# Minibinder design review: an alphaproteobacterial PEP-CTERM protein

The binder covered a surface made of a short strand and several loops, where acidic side chains lay beside aromatic rings, exposed backbone and a small nonpolar patch. This surface belonged to a PEP-CTERM protein-sorting domain-containing protein from Alphaproteobacteria. All structures and binding effects described here were predicted by computation, and none was measured.

Target sequence: MGKALAFSVAATLFATGTAASAADYSYSGSLAGPNAVQLFNFTVTSPSSVTLRTYSYAGGINAAGQTITSGGFDPILALFDGSGELVGENDDGGLNVPADATTGSRYDTFLQALLQPGTYTVSVAAYSNFAIGPNLSNGFENDGTFDGRANRWAFDILNVNSAIQVGAVPEPGTWALMLVGFGAIGASLRRRRRATAVPALA

Starting minibinder, 82 residues: MSEIEFAFLRAVRLDKGNTQEFTRLIQAVQAGEDVEDELVAFLRRIARENGLTAEAARLALYRNLPETPDEFIERIVDRLER

Folding the sequences together gives this model.
């Protein structure tokens, strides 16, 4: 019995739509402060082995082939399903991530999960700003630190049908693309302050 | 994830050292290394220190070892209950 299957069977919205081919998405950016949280929404349209990984701490080469410089903060990933329930969490990728050349630590994240069709939210935050959980709406601990490292993060979402960074400021020509990925989690374009942690809407 | 499993996750993540040890043990099991005694000792300590049940550990093991035979996981859980 797969653990993910016990969670996802009843709530699948797989019939929601036009499937894009599975693809890999690479993102990079910075947190405005050690308690800020960067969210992403992604969708899978069939049962998929999804990989979520960072290059924030030790750097490396992301799925897009970009070289990421080491020295970012110690990241935490949390993965939530379409109802906001925590599906998985990782703050230490172990042997699945490189050791940082300076500290020797393997603090980048690596989370792989078999996900049923649906829309998901994933968070990137600085250690130890964990999701309070077990639901995204519970918020985050607000006790993060960069620990003297840069505020930079780099993050891959692999083998999903669509993905969007929440809160990205669109350029004029990209407004139409913001309509993609807004789903069951309720969305807001920007400054709307809901009690939930994930307002995203085109 | 259930409240029971989440309580286990929360207990482990409280301490970076516990997170690293759990990750090491999980990856050692995935690699076929003989770490059963160490894994039982770790899980027993976490459960005892945090008032958690063997069921919390069972759920955490199944989530983190989806490719591992159920027989192994249930043997670990049986040892925790003794």
């Amino acid at each position: 019995m797969g653990k993910a299957l016990a969670f996802s069977v009843a709530a699948t919205l797989f019939a929601t739509g036009t499937a894009a081919s599975a693809a890999d998405y690479s993102y990079s950016g910075s947190l405005a402060g050690p308690n800020a949280v960067q969210l992403f929404n992604f969708t899978v349209t069939s049962p998929s082995s999804v990989t979520l990984r960072t290059y924030s701490y030790a750097g490396g080469i992301n799925a897009a082939g970009q070289t990421i410089t080491s020295g970012g903060f110690d990241p935490i990933l949390a993965l939530f399903d379409g109802s906001g329930e925590l599906v998985g969490e990782n703050d230490d990728g172990g042997l699945n991530v490189p050791a940082d050349a300076t500290t020797g630590s393997r603090y980048d994240t690596f989370l792989q999960a078999l996900l049923q069709p649906g829309t998901y939210t994933v968070s990137v935050a600085a250690y130890s700003n964990f999701a309070i959980g077990p639901n995204l709406s519970n918020g985050f601990e607000n006790d993060g630190t960069f620990d003297g490292r840069a505020n930079r993060w780099a993050f891959d979402i692999l083998n999903v049908n669509s993905a969007i960074q929440v809160g990205a400021v669109p350029e004029p020509g990209t407004w139409a693309l913001m309509l993609v990925g807004f789903g069951a989690i309720g969305a807001s374009l920007r400054r709307r302050r809901r009690a939930t942690a994930v307002p995203a809407l085109a | 994830m259930s409240e029971i499993e989440f309580a286990f996750l929360r207990a482990v993540r409280l301490d970076k050292g516990n997170t690293q040890e759990f990750t090491r043990l999980i990856q050692a099991v995935q690699a076929g290394e003989d770490v059963e005694d160490e894994l039982v000792a770790f899980l027993r300590r976490i459960a005892r220190e945090n008032g958690l049940t063997a069921e919390a550990a069972r759920l955490a093991l199944y989530r983190n070892l989806p490719e591992t035979p159920d027989e192994f996981i249930e043997r670990i859980v049986d040892r925790l209950e003794r």

At the outset, the binder's R13 formed a salt bridge with target E89, and its K16 paired with target D74 and D91. Binder F6 covered the nonpolar patch around target P134, while binder M1, Q27 and R63 hydrogen-bonded to the target's backbone. Each step was made on the working design, meaning the best so far, and compared with it. Substitutions always refer to the binder.

## Step 1: I4E+Y62A

With I4E+Y62A, the design was predicted to bind far worse, and the pair was dropped. Neither I4 in helix 1 nor Y62 in helix 4 had touched the target steadily, yet the variant could not be placed reliably. The contacts did not explain the loss.

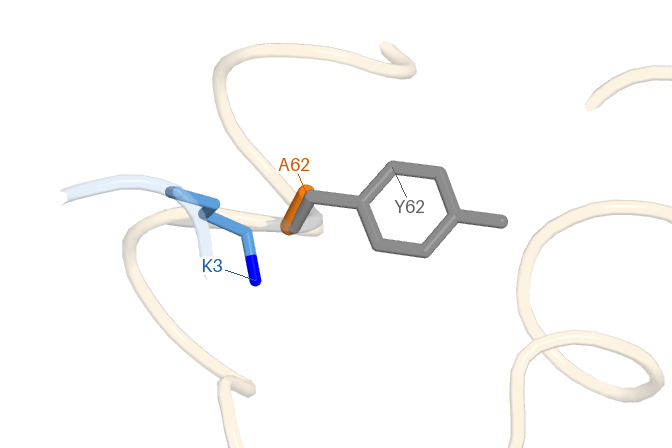
Y62A near target K3, with the variant laid onto the earlier pose (old side chain gray, new one orange, target blue). In every panel, a dashed line is a polar contact in that particular model; some don't hold up in repeat predictions, and the text doesn't count them.

## Step 2: T68I+I76V

The modelled interaction became much weaker with T68I+I76V, so the starting sequence stayed. Binder T68, in a loop, and I76, in helix 5, had no lasting target contacts, and the variant found no dependable pose. An indirect effect through the binder's fold was one possibility.

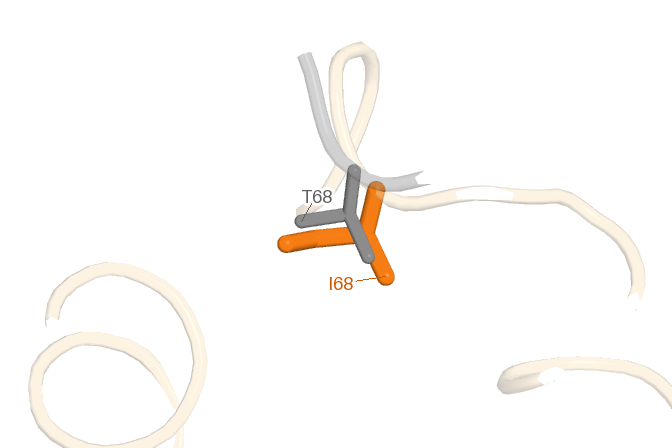
T68I, with no target residue close enough to draw.

## Step 3: D15E+K16E

D15E+K16E was predicted to destabilize the complex greatly and was discarded. Binder D15 had no steady partner, but K16 in helix 2 had bridged target D74 and D91 while resting against Y107 and Y127. The variant had no trustworthy pose. Repulsion between the new glutamate and those aspartates was a likely cause, although D15E was not tested separately.

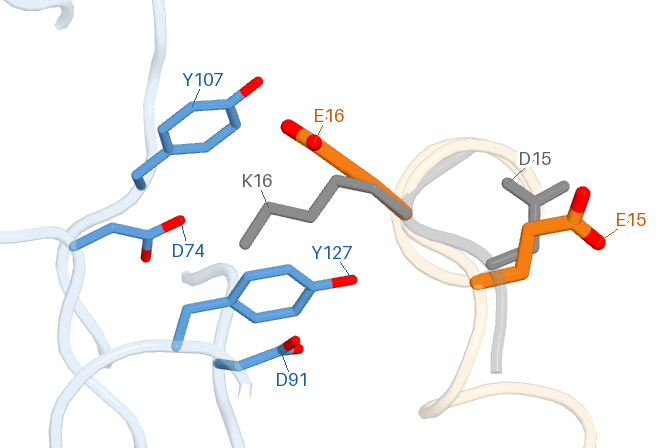
D15E+K16E laid onto the earlier pose, with target D74, D91, Y107 and Y127.

## Step 4: M1Q+R63E

Predicted binding was far worse after M1Q+R63E, and neither substitution was kept. Binder M1 had lain against target L86 and shared a backbone hydrogen bond with it, while R63 in helix 4 had bonded to the backbone of target V87. Placement now became uncertain. A glutamate side chain cannot replace arginine as a hydrogen-bond donor, but losing the methionine may also have mattered.

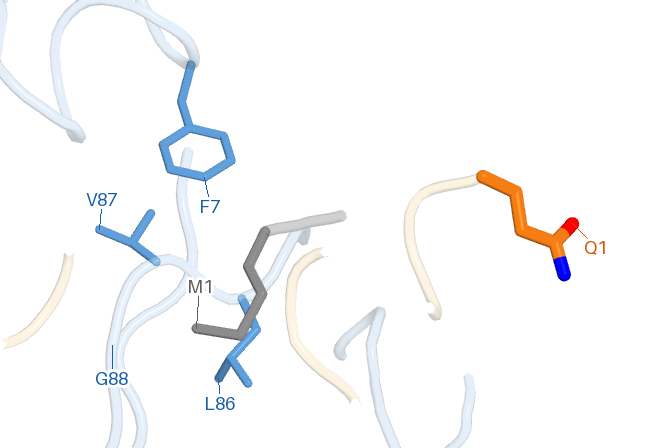
M1Q laid onto the earlier pose, beside target F7, L86, V87 and G88.

## Step 5: K16V+Y62L

K16V+Y62L made the modelled interaction much weaker and was set aside. No reliable pose emerged. Valine has neither the charge nor the reach that let binder K16 engage target D74 and D91, which suggested an explanation. Binder Y62 had no steady target contact, but its replacement could have contributed.

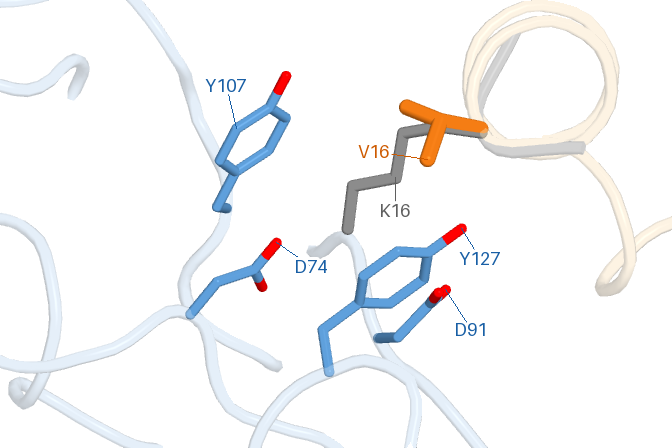
K16V laid onto the earlier pose, among target D74, D91, Y107 and Y127.

## Step 6: L14K+I73V

The L14K+I73V variant was predicted to bind better and became the working design. Neither position 14 in helix 1 nor position 73 in helix 5 held a steady target contact before or after. Extra positive charge may have suited the acidic surface, but the contacts gave no direct explanation, and neither substitution could be credited alone.

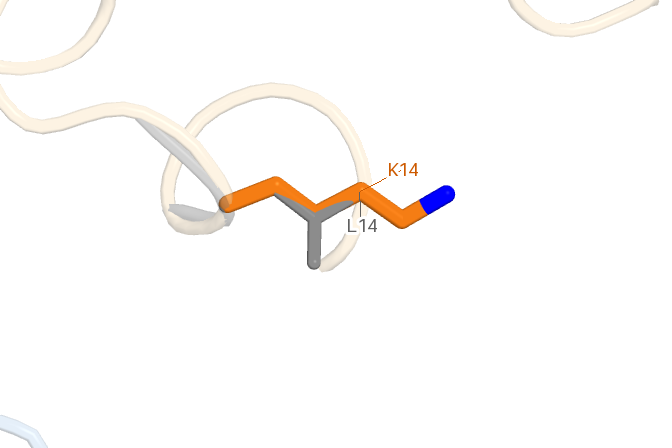
L14K, with no target residue within drawing range.

## Step 7: I4E+G17P

I4E+G17P weakened the modelled interaction and was not carried forward. Both binder positions lacked steady target contacts in either design. Proline might have strained the backbone in helix 2, or added negative charge might have been unwelcome near an acidic site.

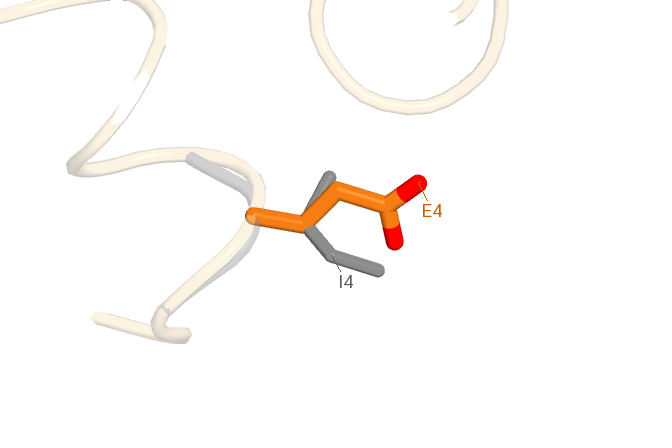
I4E, with the old binder laid onto the new pose and no target residue near enough to draw.

## Step 8: L9Y+R13E

A large destabilization was predicted for L9Y+R13E, which was rejected. In helix 1, L9 had leaned on target E89. Binder R13 had formed salt bridges with target E89 and E141, packed against F130 and bonded to the backbone of A131. The variant could not be positioned with confidence. Charge reversal probably turned attraction into repulsion, though the bulkier tyrosine may have added to the cost.

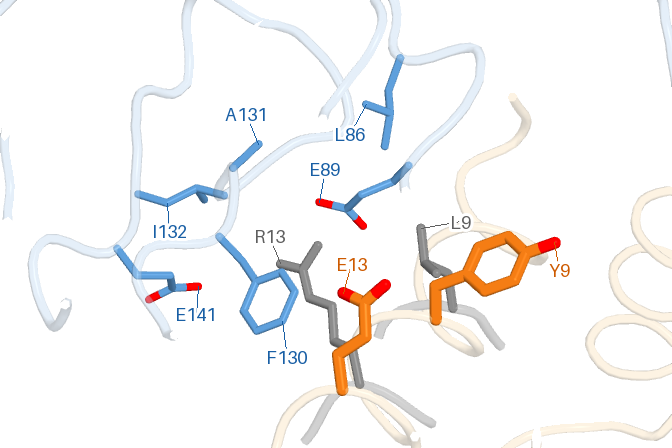
L9Y+R13E with target L86, E89, F130, A131, I132 and E141.

## Step 9: F22I+A60F

The modelled interaction grew stronger with F22I+A60F, and both substitutions joined the working design. Position 22 in helix 2 and position 60 in helix 4 made no steady target contact in either form, but binder T19 newly settled against target D91. Repacking within the binder may have adjusted how helix 2 met the target.

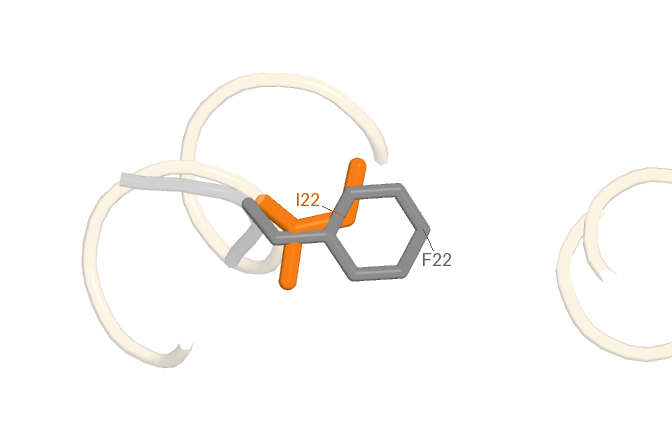
F22I, with no target residue close enough to show.

## Step 10: L9T+R63K

L9T+R63K was predicted to bind far worse, leaving the working design unchanged. Binder K63 preserved the hydrogen bond to the backbone of target V87, but the shorter T9 only grazed target E89. Binder F6 also lost its packing against target I132, G133 and P134. New contacts from binder K14 to target Y127, F130 and E141 apparently did not compensate. Helix 1 may have been seated differently, though neither substitution was isolated.

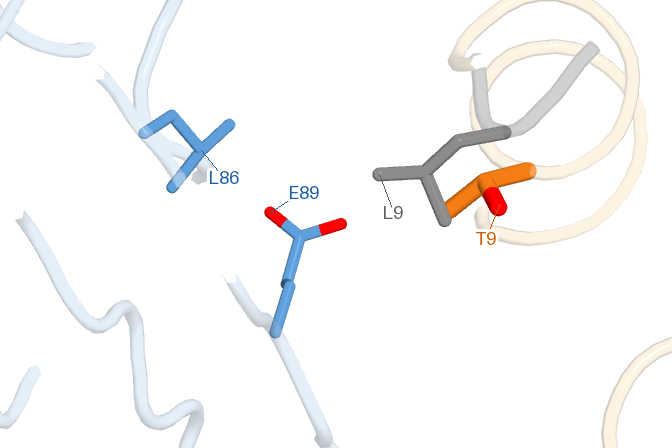
L9T beside target L86 and E89.

## Step 11: F6L

On its own, F6L was predicted to stabilize the complex, and it was adopted. The phenylalanine in helix 1 had touched target L86, I132, G133 and P134, whereas leucine touched only G133 and P134. However, binder R10 gained a hydrogen bond to the backbone of target I132. The smaller side chain plausibly made room for that bond while still covering part of the nonpolar patch.

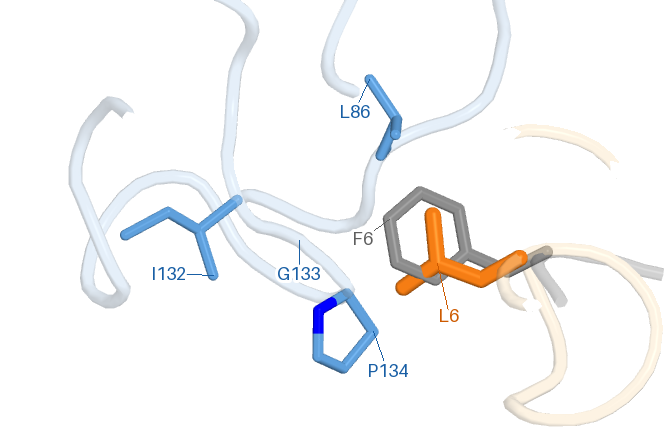
F6L with target L86, I132, G133 and P134.

## Step 12: Q20L

Q20L left predicted binding essentially unchanged, so the working design kept glutamine. This helix 2 position exchanged a hydrogen bond to target Y107 for packing against Y107 and D92. Meanwhile, binder T19 went from resting on target D91 to hydrogen-bonding with D91 and D92. The gains and losses appeared to balance.

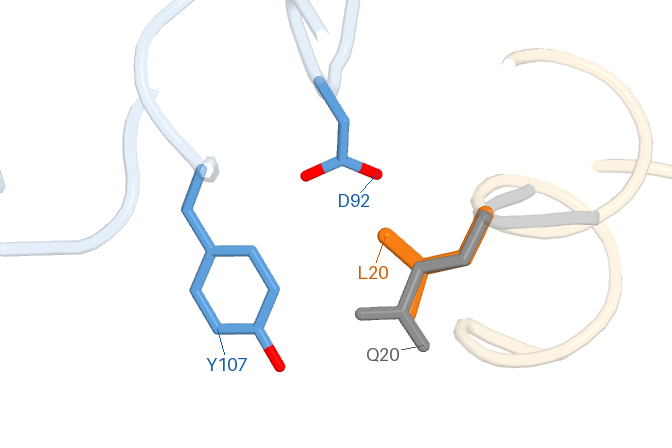
Q20L next to target D92 and Y107.

## Step 13: E3W+K16N

With E3W+K16N the modelled interaction was far weaker, and the pair was dropped. Binder E3 had only brushed target P134, whereas K16 had held the salt bridges to target D74 and D91. The variant lacked a credible pose. Short, neutral asparagine could not supply those bridges, but the tryptophan might also have been costly.

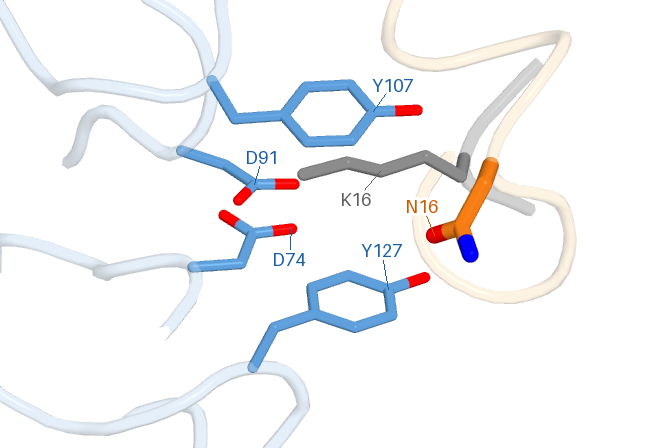
K16N laid onto the earlier pose, with target D74, D91, Y107 and Y127.

## Step 14: E3W

E3W alone was predicted to bind much worse and was not retained. The faint contact between this helix 1 position and target P134 gave way to no steady contact, and binder T19 lost its packing against target D91. These small changes hardly explained so large an effect. The result did show that the previous step's loss could not be assigned to K16N alone.

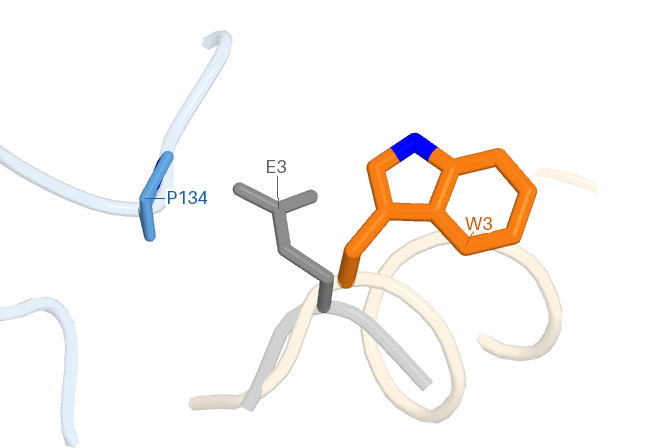
E3W near target P134.

## Step 15: L6H+R10N

L6H+R10N was predicted to destabilize the complex severely and was discarded. Binder H6 still lay against target G133 and P134 and added a hydrogen bond to the backbone of I132. Binder N10, however, had no steady contact where arginine had bonded to the backbone of target I132 and G133. The binder also lost R13's salt bridge to target E141 and T19's packing against target D91. Asparagine was probably too short, although the histidine may have shared the blame.

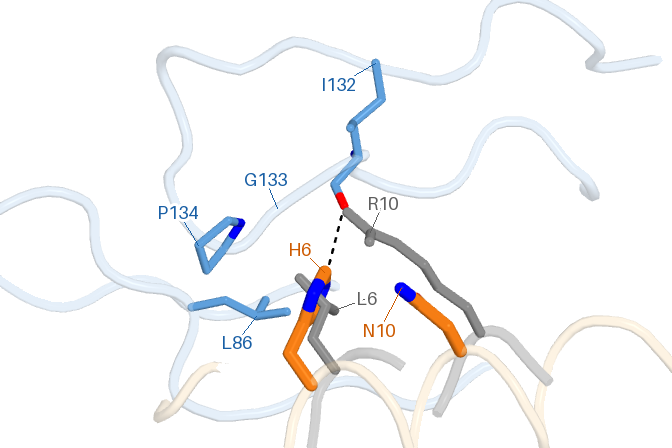
L6H+R10N with target L86, I132, G133 and P134.

## Step 16: L6I+R13Y

Predicted binding worsened with L6I+R13Y, and the working design stood. Binder I6 reached target L86 as well as G133 and P134. Binder Y13 stayed against target F130 and bonded through its backbone to Y127, but gave up the salt bridges to E89 and E141 and the bond to A131. The pose shifted: binder R10 left target I132 for E89 and F130, binder L9 lost target E89, and binder M1 met target G88. R10 may have partly replaced the missing charge.

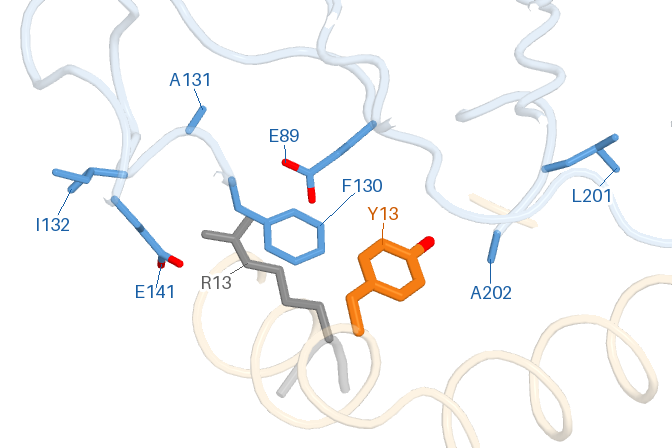
R13Y with target residues including E89, F130, A131, I132 and E141.

## The final design

The best design came from step 11 and carried F6L+L14K+F22I+A60F+I73V. It was predicted to bind far better than the start, with a confidently modelled interface. Of the substituted residues, only L6 touched the target steadily.

Final sequence: MSEIELAFLRAVRKDKGNTQEITRLIQAVQAGEDVEDELVAFLRRIARENGLTAEAARLFLYRNLPETPDEFVERIVDRLER

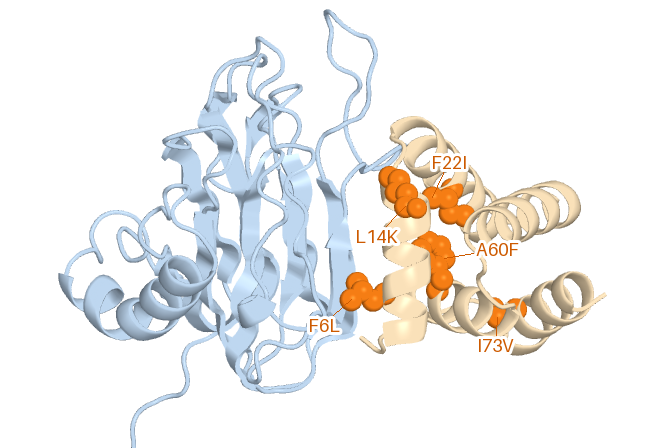
The final complex, with the target pale blue, the binder pale orange and side chains that differ from the start as orange spheres.

## What this target wanted from a binder

The predictions favored long, positive side chains facing the acidic groups: binder K16 at target D74 and D91, and binder R13 at target E89 and E141. Every variant that replaced either was predicted to bind worse, though each carried a second substitution. At target G133 and P134, leucine was preferred to phenylalanine at binder position 6, alongside an R10 able to reach the loop's backbone.

The favored interface also kept binder L9 against target E89, M1 on target L86, and Q27 and R63 as hydrogen-bonding partners for the target's backbone, although Q27 was never varied. Binder T19 lay on target D91 and D92, and position 20 accepted glutamine or leucine.

The predictions argued against tryptophan at binder position 3 and, less directly, against removing the positive charge at 10, 13 or 16 or shortening L9. Substitutions without steady target contacts moved predicted binding in both directions, so such positions could not be treated as neutral.